# Side-chain changes in a minibinder against PriC

The site on primosomal replication protein PriC from Actinobacillus is a mostly helical surface where leucines and isoleucines lie among polar and charged groups. A binder has to cover the hydrocarbon without leaving those groups cut off from both water and a partner.

Target sequence: MYQNHTALLTQLAQAIEQLKANYRAQARQIVYAKFDPMVFSENFQPVDFYLKELDYSLAQLSQLNDQNLAQTIFLTEKLLAQCTALSDALAKSEPQENRYSHSTQPKLSLREQRKAELDKLPPRERLEKYYDALKALNDKLNEQKDLLAQAQSDMEQLRYRNLIEQTRARRQRCLEAIEILEEYLAFKDAQE

Starting binder, 64 residues: NKLQEIMAMYLTAAITVVQNLVRKYEGRYDGRLVRESEREIREAEAAQAALKPQMIAEFARENQ

Folding the sequences together gives this model.
């Protein structure tokens, strides 16, 4: 148990330290996410709060031995769940493109540029932009459904079905972003 | 044994998840690496689910 796991724990600690270095400038930014209470103790906290909880779980796991098998299994599962949940939350919220210029790299797409701008807005202003996007996606979905109903060939029907599924997925992500921001604003208002 | 293998799989999956996030924020995002990480996590979770009844039974026997 502990022999191979010591090397893996060291590698995980090194990866977490690199993650902390990457998030140093954003350490105080709020993670707009709700987590299972068994995974993280709080919702809507700064990035560095969750990174410290990872450190705590890793430290607890590193102190266990073969005589603590149940605890070791529990903490290993919890640590994976924490890494996965935080990675998902961070991947949704922040583009990494505070990069210095690389003239040889392609420019960000228009979509990626708009996402980066949205992530910089205050929560209430960002929510307003998501409401506008939702309306546009609803209109687009209705238009695509009308085109599907009028489609004359199997090729056109397949094309419009695929477009509808893509638009539904975008709409679902937009709804999830709206919901979490509304919950954050309600959380913040309750603290006052 | 099987419990050690499950723990190693979980730790390996966690390392992969964090490393992919680090690479994304260094501007070296690669969609293949993200898909590979997600697949490894799903495989680890499936393997653990398949072995979880055996793991619980072995744990119970060891504590008798």
């Amino acid at each position: 148990m502990y022999q191979n796991h010591t090397a893996l724990l060291t590698q995980l600690a090194q990866a977490i330290e690199q993650l902390k270095a990457n998030y140093r400038a954003q350490a105080r930014q709020i993670v707009y996410a709700k987590f299972d209470p068994m995974v993280f103790s709080e919702n809507f906290q700064p990035v560095d709060f969750y990174l410290k909880e990872l450190d705590y779980s890793l430290a607890q796991l590193s102190q266990l031995n073969d005589q603590n098998l149940a605890q070791t299994i529990f903490l290993t599962e919890k640590l994976l769940a924490q890494c996965t949940a935080l990675s998902d939350a961070l991947a949704k919220s922040e583009p990494q493109e505070n990069r210095y210029s690389h003239s040889t790299q392609p420019k960000l797409s228009l979509r990626e540029q708009r996402k980066a701008e949205l992530d910089k807005l205050p929560p209430r202003e960002r929510l307003e932009k998501y409401y506008d996007a939702l309306k546009a996606l609803n209109d687009k979905l209705n238009e695509q459904k009308d085109l599907l109903a009028q489609a004359q060939s199997d090729m056109e029907q397949l094309r419009y079905r695929n477009l509808i599924e893509q638009t539904r997925a975008r709409r679902q992500r937009c709804l999830e972003a709206i919901e979490i921001l509304e919950e954050y604003l309600a959380f913040k208002d309750a603290q006052e | 044994n099987k419990l050690q293998e499950i723990m190693a799989m979980y730790l390996t999956a966690a390392i992969t998840v964090v490393q992919n996030l680090v690479r994304k924020y260094e501007g070296r995002y690669d969609g293949r690496l993200v898909r590979e990480s997600e697949r490894e996590i799903r495989e680890a979770e499936a393997a653990q689910a398949a072995l979880k009844p055996q793991m619980i039974a072995e744990f119970a026997r060891e504590n008798q």

Every structure and binding effect here is computed rather than measured. Each round changes the parent, meaning the best design so far.

1. Y25->K/F59->N improves predicted binding. On binder helix 1, Y25 lies against target Y23 and Q96, whereas lysine meets target N22 and forms a salt bridge with E94. Position 59, on helix 2, makes no lasting contact either way. The charge pair is a plausible cause, though the pose shifts and neither change is tested alone. Both carry forward.

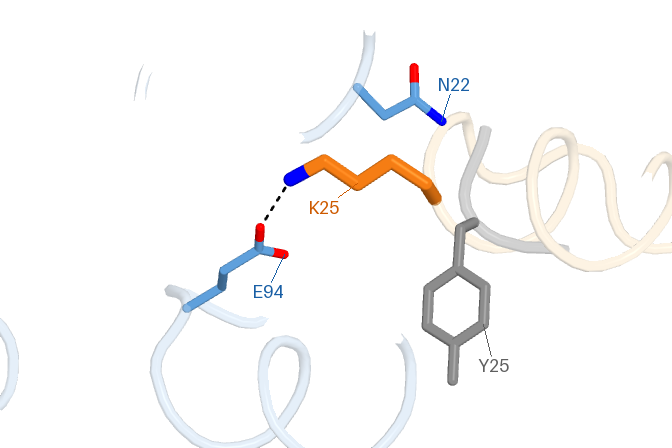
Y25->K with target N22 and E94, showing the old side chain in gray, the new in orange and target residues in blue. The close-ups each come from a single predicted structure, whose polar contacts are dashed; only those that persist from model to model count as bonds in the text.

2. Q19->N leaves predicted affinity flat. Either amide on helix 1 only grazes target A15, so shortening the side chain probably has little to disturb. The parent stays.

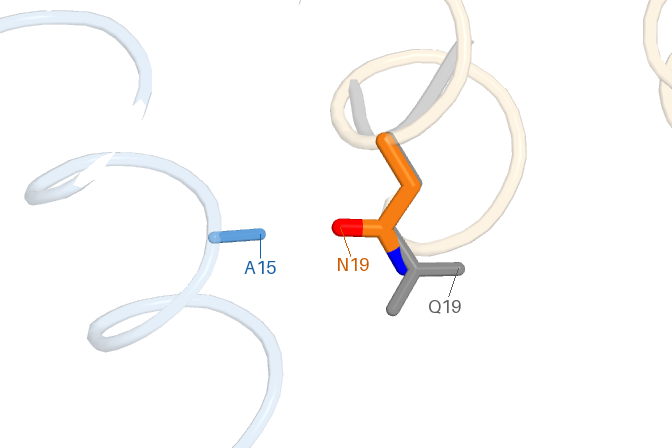
Q19->N with target A15.

3. V22->A/K25->Y is predicted to be very unfavorable for binding. In the parent, V22 covers target Q18 and L19, and K25 pairs with target E94. The variant cannot be placed reliably, so its contacts are unknown. Removing nonpolar bulk and a charge together may loosen this end of helix 1.

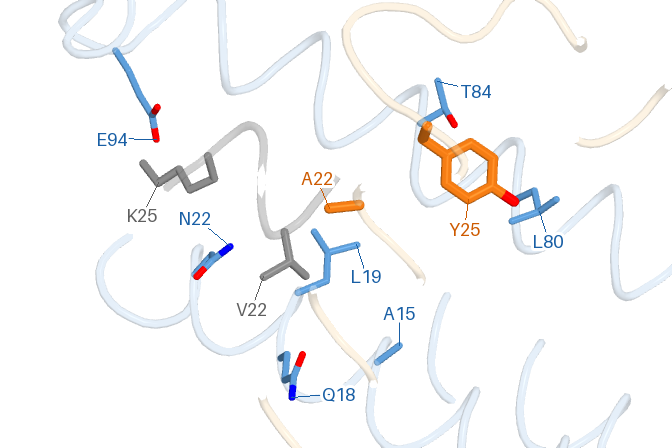
V22->A/K25->Y laid onto the parent's pose, with target residues including Q18, L19, N22 and E94.

4. For M7->Q/K25->Y, we'd expect weaker binding than the parent's. Early in helix 1, M7 lies along target D66 to L69 and T72. In a shifted pose, glutamine sits by target T72 and I73 and hydrogen-bonds to T76. Y25 hydrogen-bonds to target Q26 and the N22 backbone, but the E94 salt bridge is gone. The new bonds apparently fail to repay what is lost, though either change could be responsible.

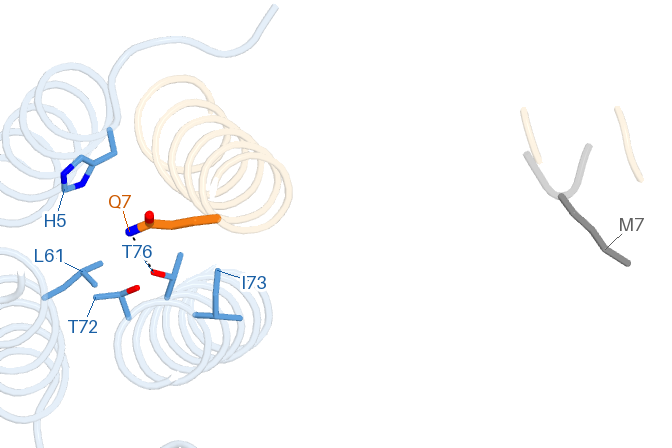
M7->Q with target residues including T72, I73 and T76.

5. Against PriC, N20->S is predicted to outperform the parent. Neither side chain at this helix 1 position holds a target contact. The pose shifts, bringing binder M7 onto target H5 and binder Y10 onto target T76 and L80, while some contacts with target D66 and L69 lapse. The benefit seems indirect, perhaps from how the helix seats. S20 carries forward.

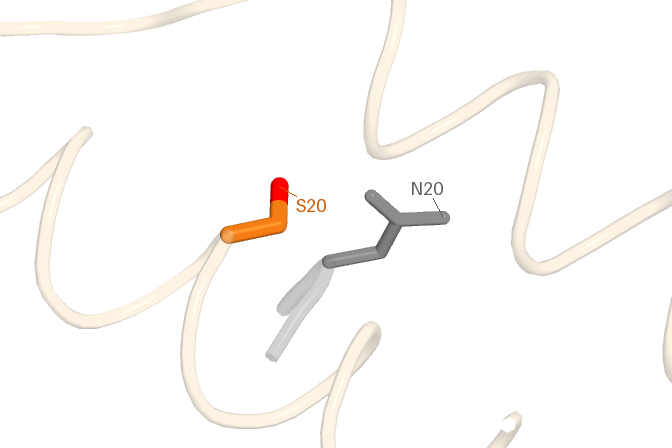
N20->S, with no target residue near enough to draw.

6. L21->Y severely impairs modelled binding. L21, on helix 1, nestles among target L19, Y23, S87 and L90. Tyrosine keeps these neighbors, adds target A91 and hydrogen-bonds to Y23, but the pose moves and binder K25 loses a hydrogen bond to target Q26. The ring may be too large to fit without displacing the helix.

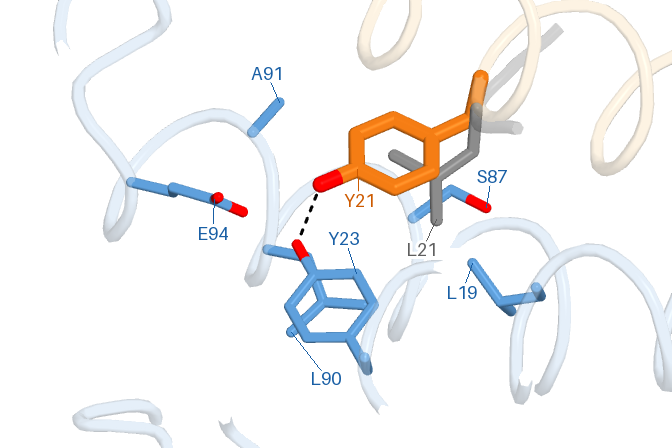
L21->Y with target residues including L19, Y23, S87 and L90.

7. I15->Y sends predicted affinity down. Midway along helix 1, isoleucine rests against target L8, Q11 and L12. Tyrosine retains the last two but trades target L8 for A15. A branched aliphatic side chain seems the better match for this leucine-lined surface.

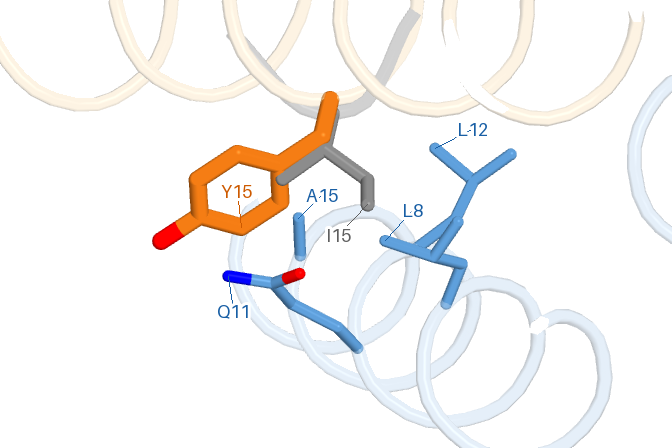
I15->Y with target L8, Q11, L12 and A15.

8. R28->F is unfavorable for predicted binding. The arginine, in the binder's loop, has no persistent partner, and phenylalanine only brushes target E94. Direct contacts explain little, although a positive charge may suit this acidic neighborhood better than an exposed ring.

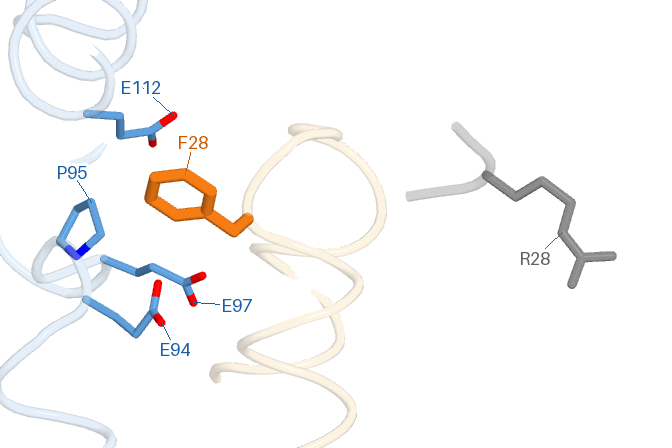
R28->F with target E94, P95, E97 and E112.

9. For K25->Q, we'd expect binding to be weaker than the parent's. Glutamine stays against target N22 and Y23 and hydrogen-bonds to the latter, but gives up lysine's salt bridge to E94 and hydrogen bond to Q26. The pose also shifts. This single change supports the inference that position 25 benefits from a positive charge.

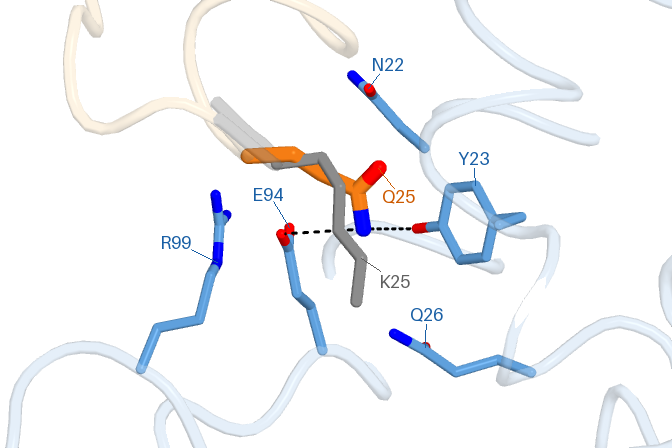
K25->Q with target residues including N22, Y23, Q26 and E94.

10. Against the target, V22->A/E26->R is predicted to perform far worse than the parent. Alanine keeps target L19 and gains a backbone hydrogen bond to N22, but loses valine's contact with Q18. One turn along, arginine still touches target N22 without glutamate's hydrogen bond. Both variants containing A22 fare very poorly, which points to valine's bulk without isolating it.

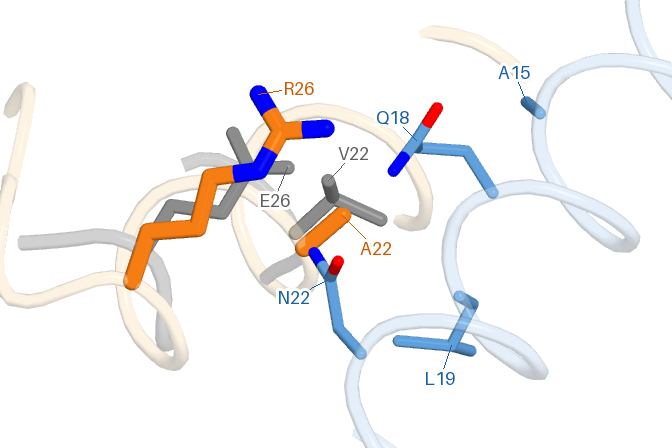
V22->A/E26->R with target A15, Q18, L19 and N22.

11. A8->Y/I41->T impairs computed binding. On helix 1, alanine hardly reaches target H5 and L8, while tyrosine leans on both and on N4. On helix 2, threonine loses isoleucine's contact with target L80. Binder Q4 also leaves target Y2. The contacts do not reveal which change does the harm.

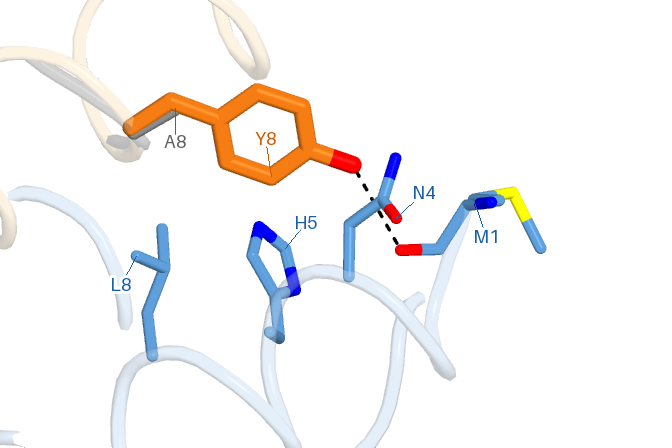
A8->Y with target M1, N4, H5 and L8.

12. L11->A lowers predicted affinity. Leucine reaches from helix 1 to target H5, L8, L9 and T76, spanning two target helices. Alanine reaches only L8, probably leaving a hydrophobic space unfilled.

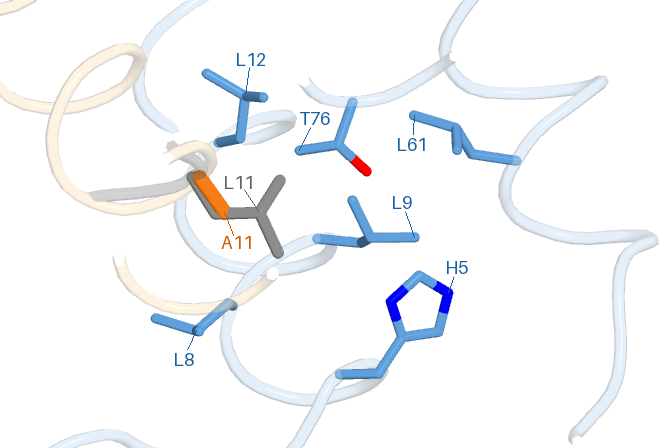
L11->A with target residues including H5, L8, L9 and T76.

13. M7->I/L11->K is strongly unfavorable for modelled binding. Isoleucine preserves methionine's contacts with target H5, T72 and I73, whereas lysine keeps only target L8 of leucine's partners. Placing a charge among leucines is the likelier cost, although the isoleucine is not tested separately.

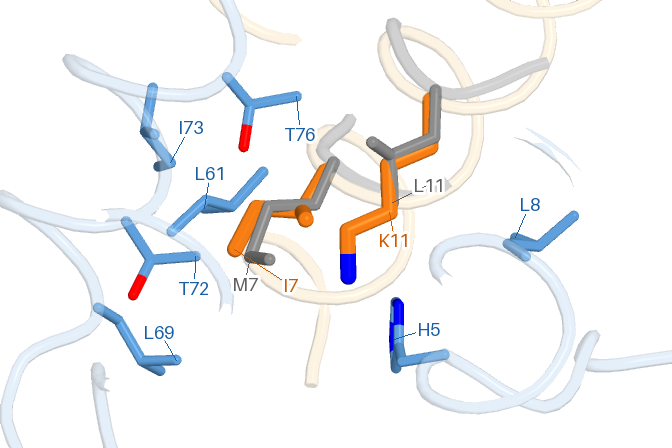
M7->I/L11->K with target residues including H5, L8, T72 and I73.

14. For M7->N/A13->I, we'd expect a weaker hold than the parent's. Asparagine hydrogen-bonds to target H5 and touches L69 and T72, but loses I73. Further along helix 1, isoleucine loses alanine's contact with target L80 despite being larger. The pose shifts, and binder Y10 leaves target T76 and L80. Either change might unseat the helix.

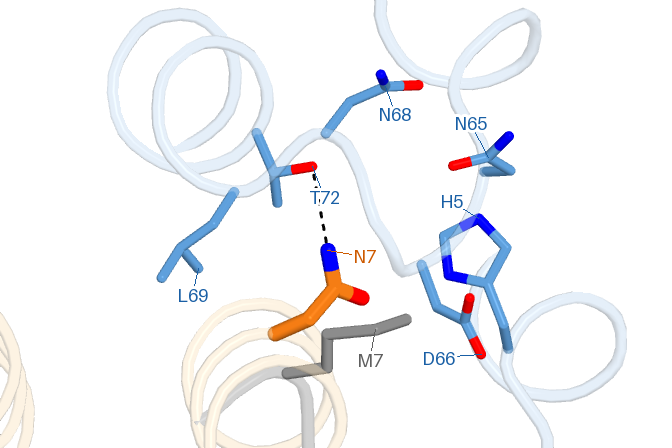
M7->N with target residues including H5, L69 and T72.

15. Against PriC, A14->G/L21->F is predicted to do much worse than the parent. The parent's A14 sits against target L12 and L80, and its L21 among target L19, Y23, S87 and L90. No dependable pose emerges for the variant. Glycine tends to destabilize helices, and phenylalanine may crowd position 21 as tyrosine seems to, so both are suspects.

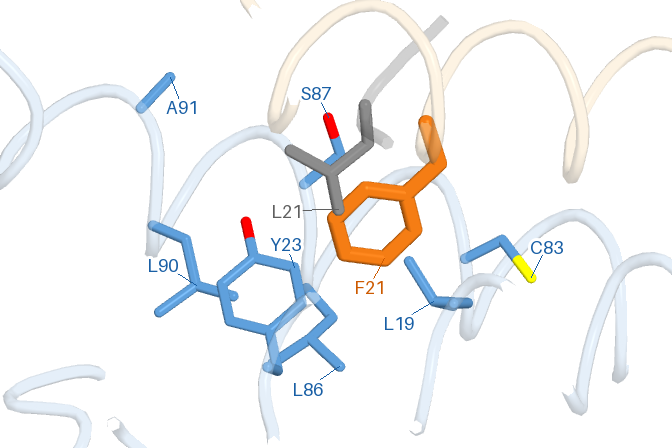
L21->F with target residues including L19, Y23, S87 and L90.

16. I41->V/Q48->L improves predicted binding. Both helix 2 positions give something up: valine loses isoleucine's contact with target L80, and leucine exchanges glutamine's hydrogen bond to target E77 for a glancing touch on L80. However, binder K52 now forms a salt bridge with target E77, and binder M55 settles onto target L69 and I73. The pair may help by letting the later part of helix 2 engage. Both changes carry forward.

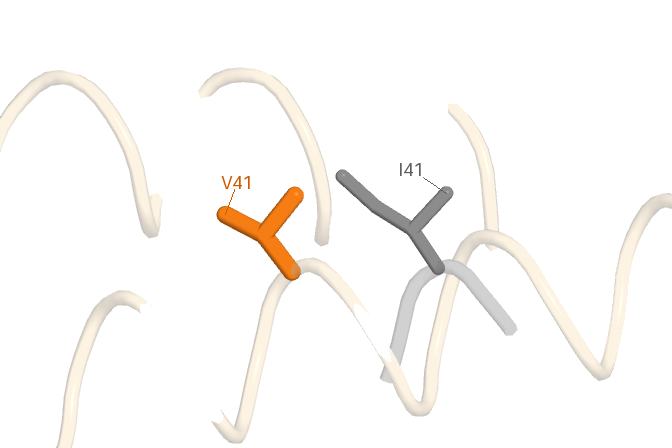
I41->V, with no target residue near enough to draw.

17. M55->Q sends predicted affinity sharply down. Methionine covers target L69 and I73, while glutamine, similar in length but polar, holds no contact. This suggests that the patch needs a nonpolar partner from helix 2.

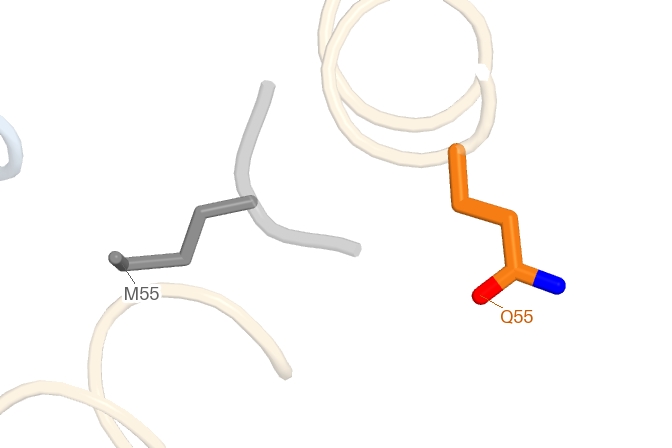
M55->Q, with no target residue in drawing range.

18. V34->Y/A46->K is neutral for predicted binding. Neither helix 2 position engages PriC consistently before or after, which probably explains why a ring and a charge are tolerated. The parent stays.

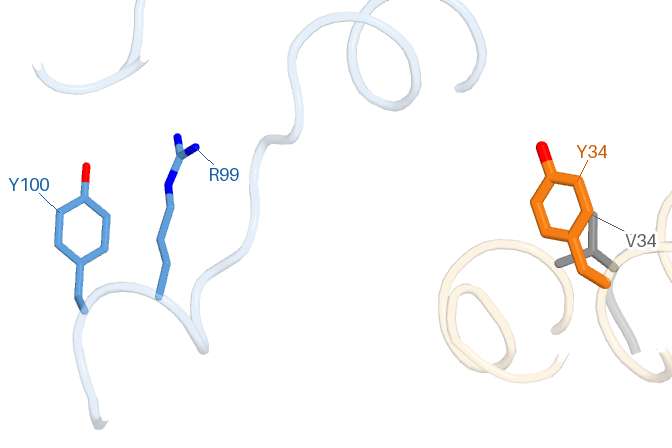
V34->Y with target R99 and Y100.

The best design comes from round 16 and carries N20->S/Y25->K/I41->V/Q48->L/F59->N. It is predicted to bind far better than the starting design, with a confidently modelled interface.

Final sequence: NKLQEIMAMYLTAAITVVQSLVRKKEGRYDGRLVRESEREVREAEAALAALKPQMIAENARENQ

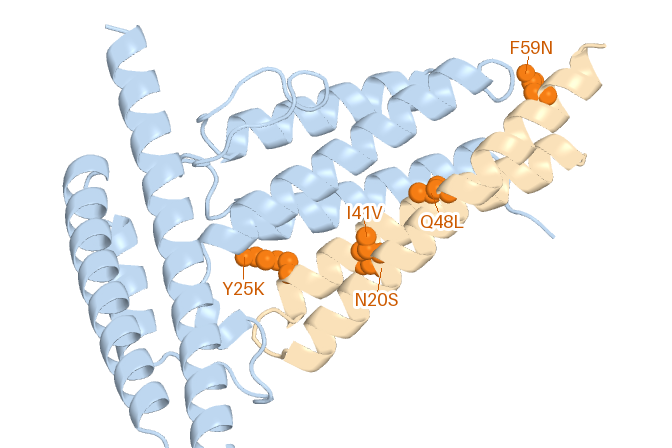
The final complex, with the target pale blue, the binder pale orange and side chains that differ from the start as orange spheres.

The predictions favor a binder whose helix 1 presents an aliphatic face to PriC. Binder L11 and I15 cover target L8, L9 and L12, while binder V18 and V22 flank target L19. Position 21, beside target C83 in the final pose, does better with leucine than with tyrosine. On helix 2, nonpolar M55 is strongly favored over glutamine against target L69 and I73.

Around this core, the models favor positive side chains facing PriC's acids. Binder K25, paired with target E94, has the most direct support. The final model also pairs binder K24, R28 and K52 with target D88, E94 and E77, respectively. The predictions argue against shrinking the core side chains, making them polar, putting rings at binder positions 15 or 21, or removing the charge at 25 or 28, even when the replacement offers a new hydrogen bond.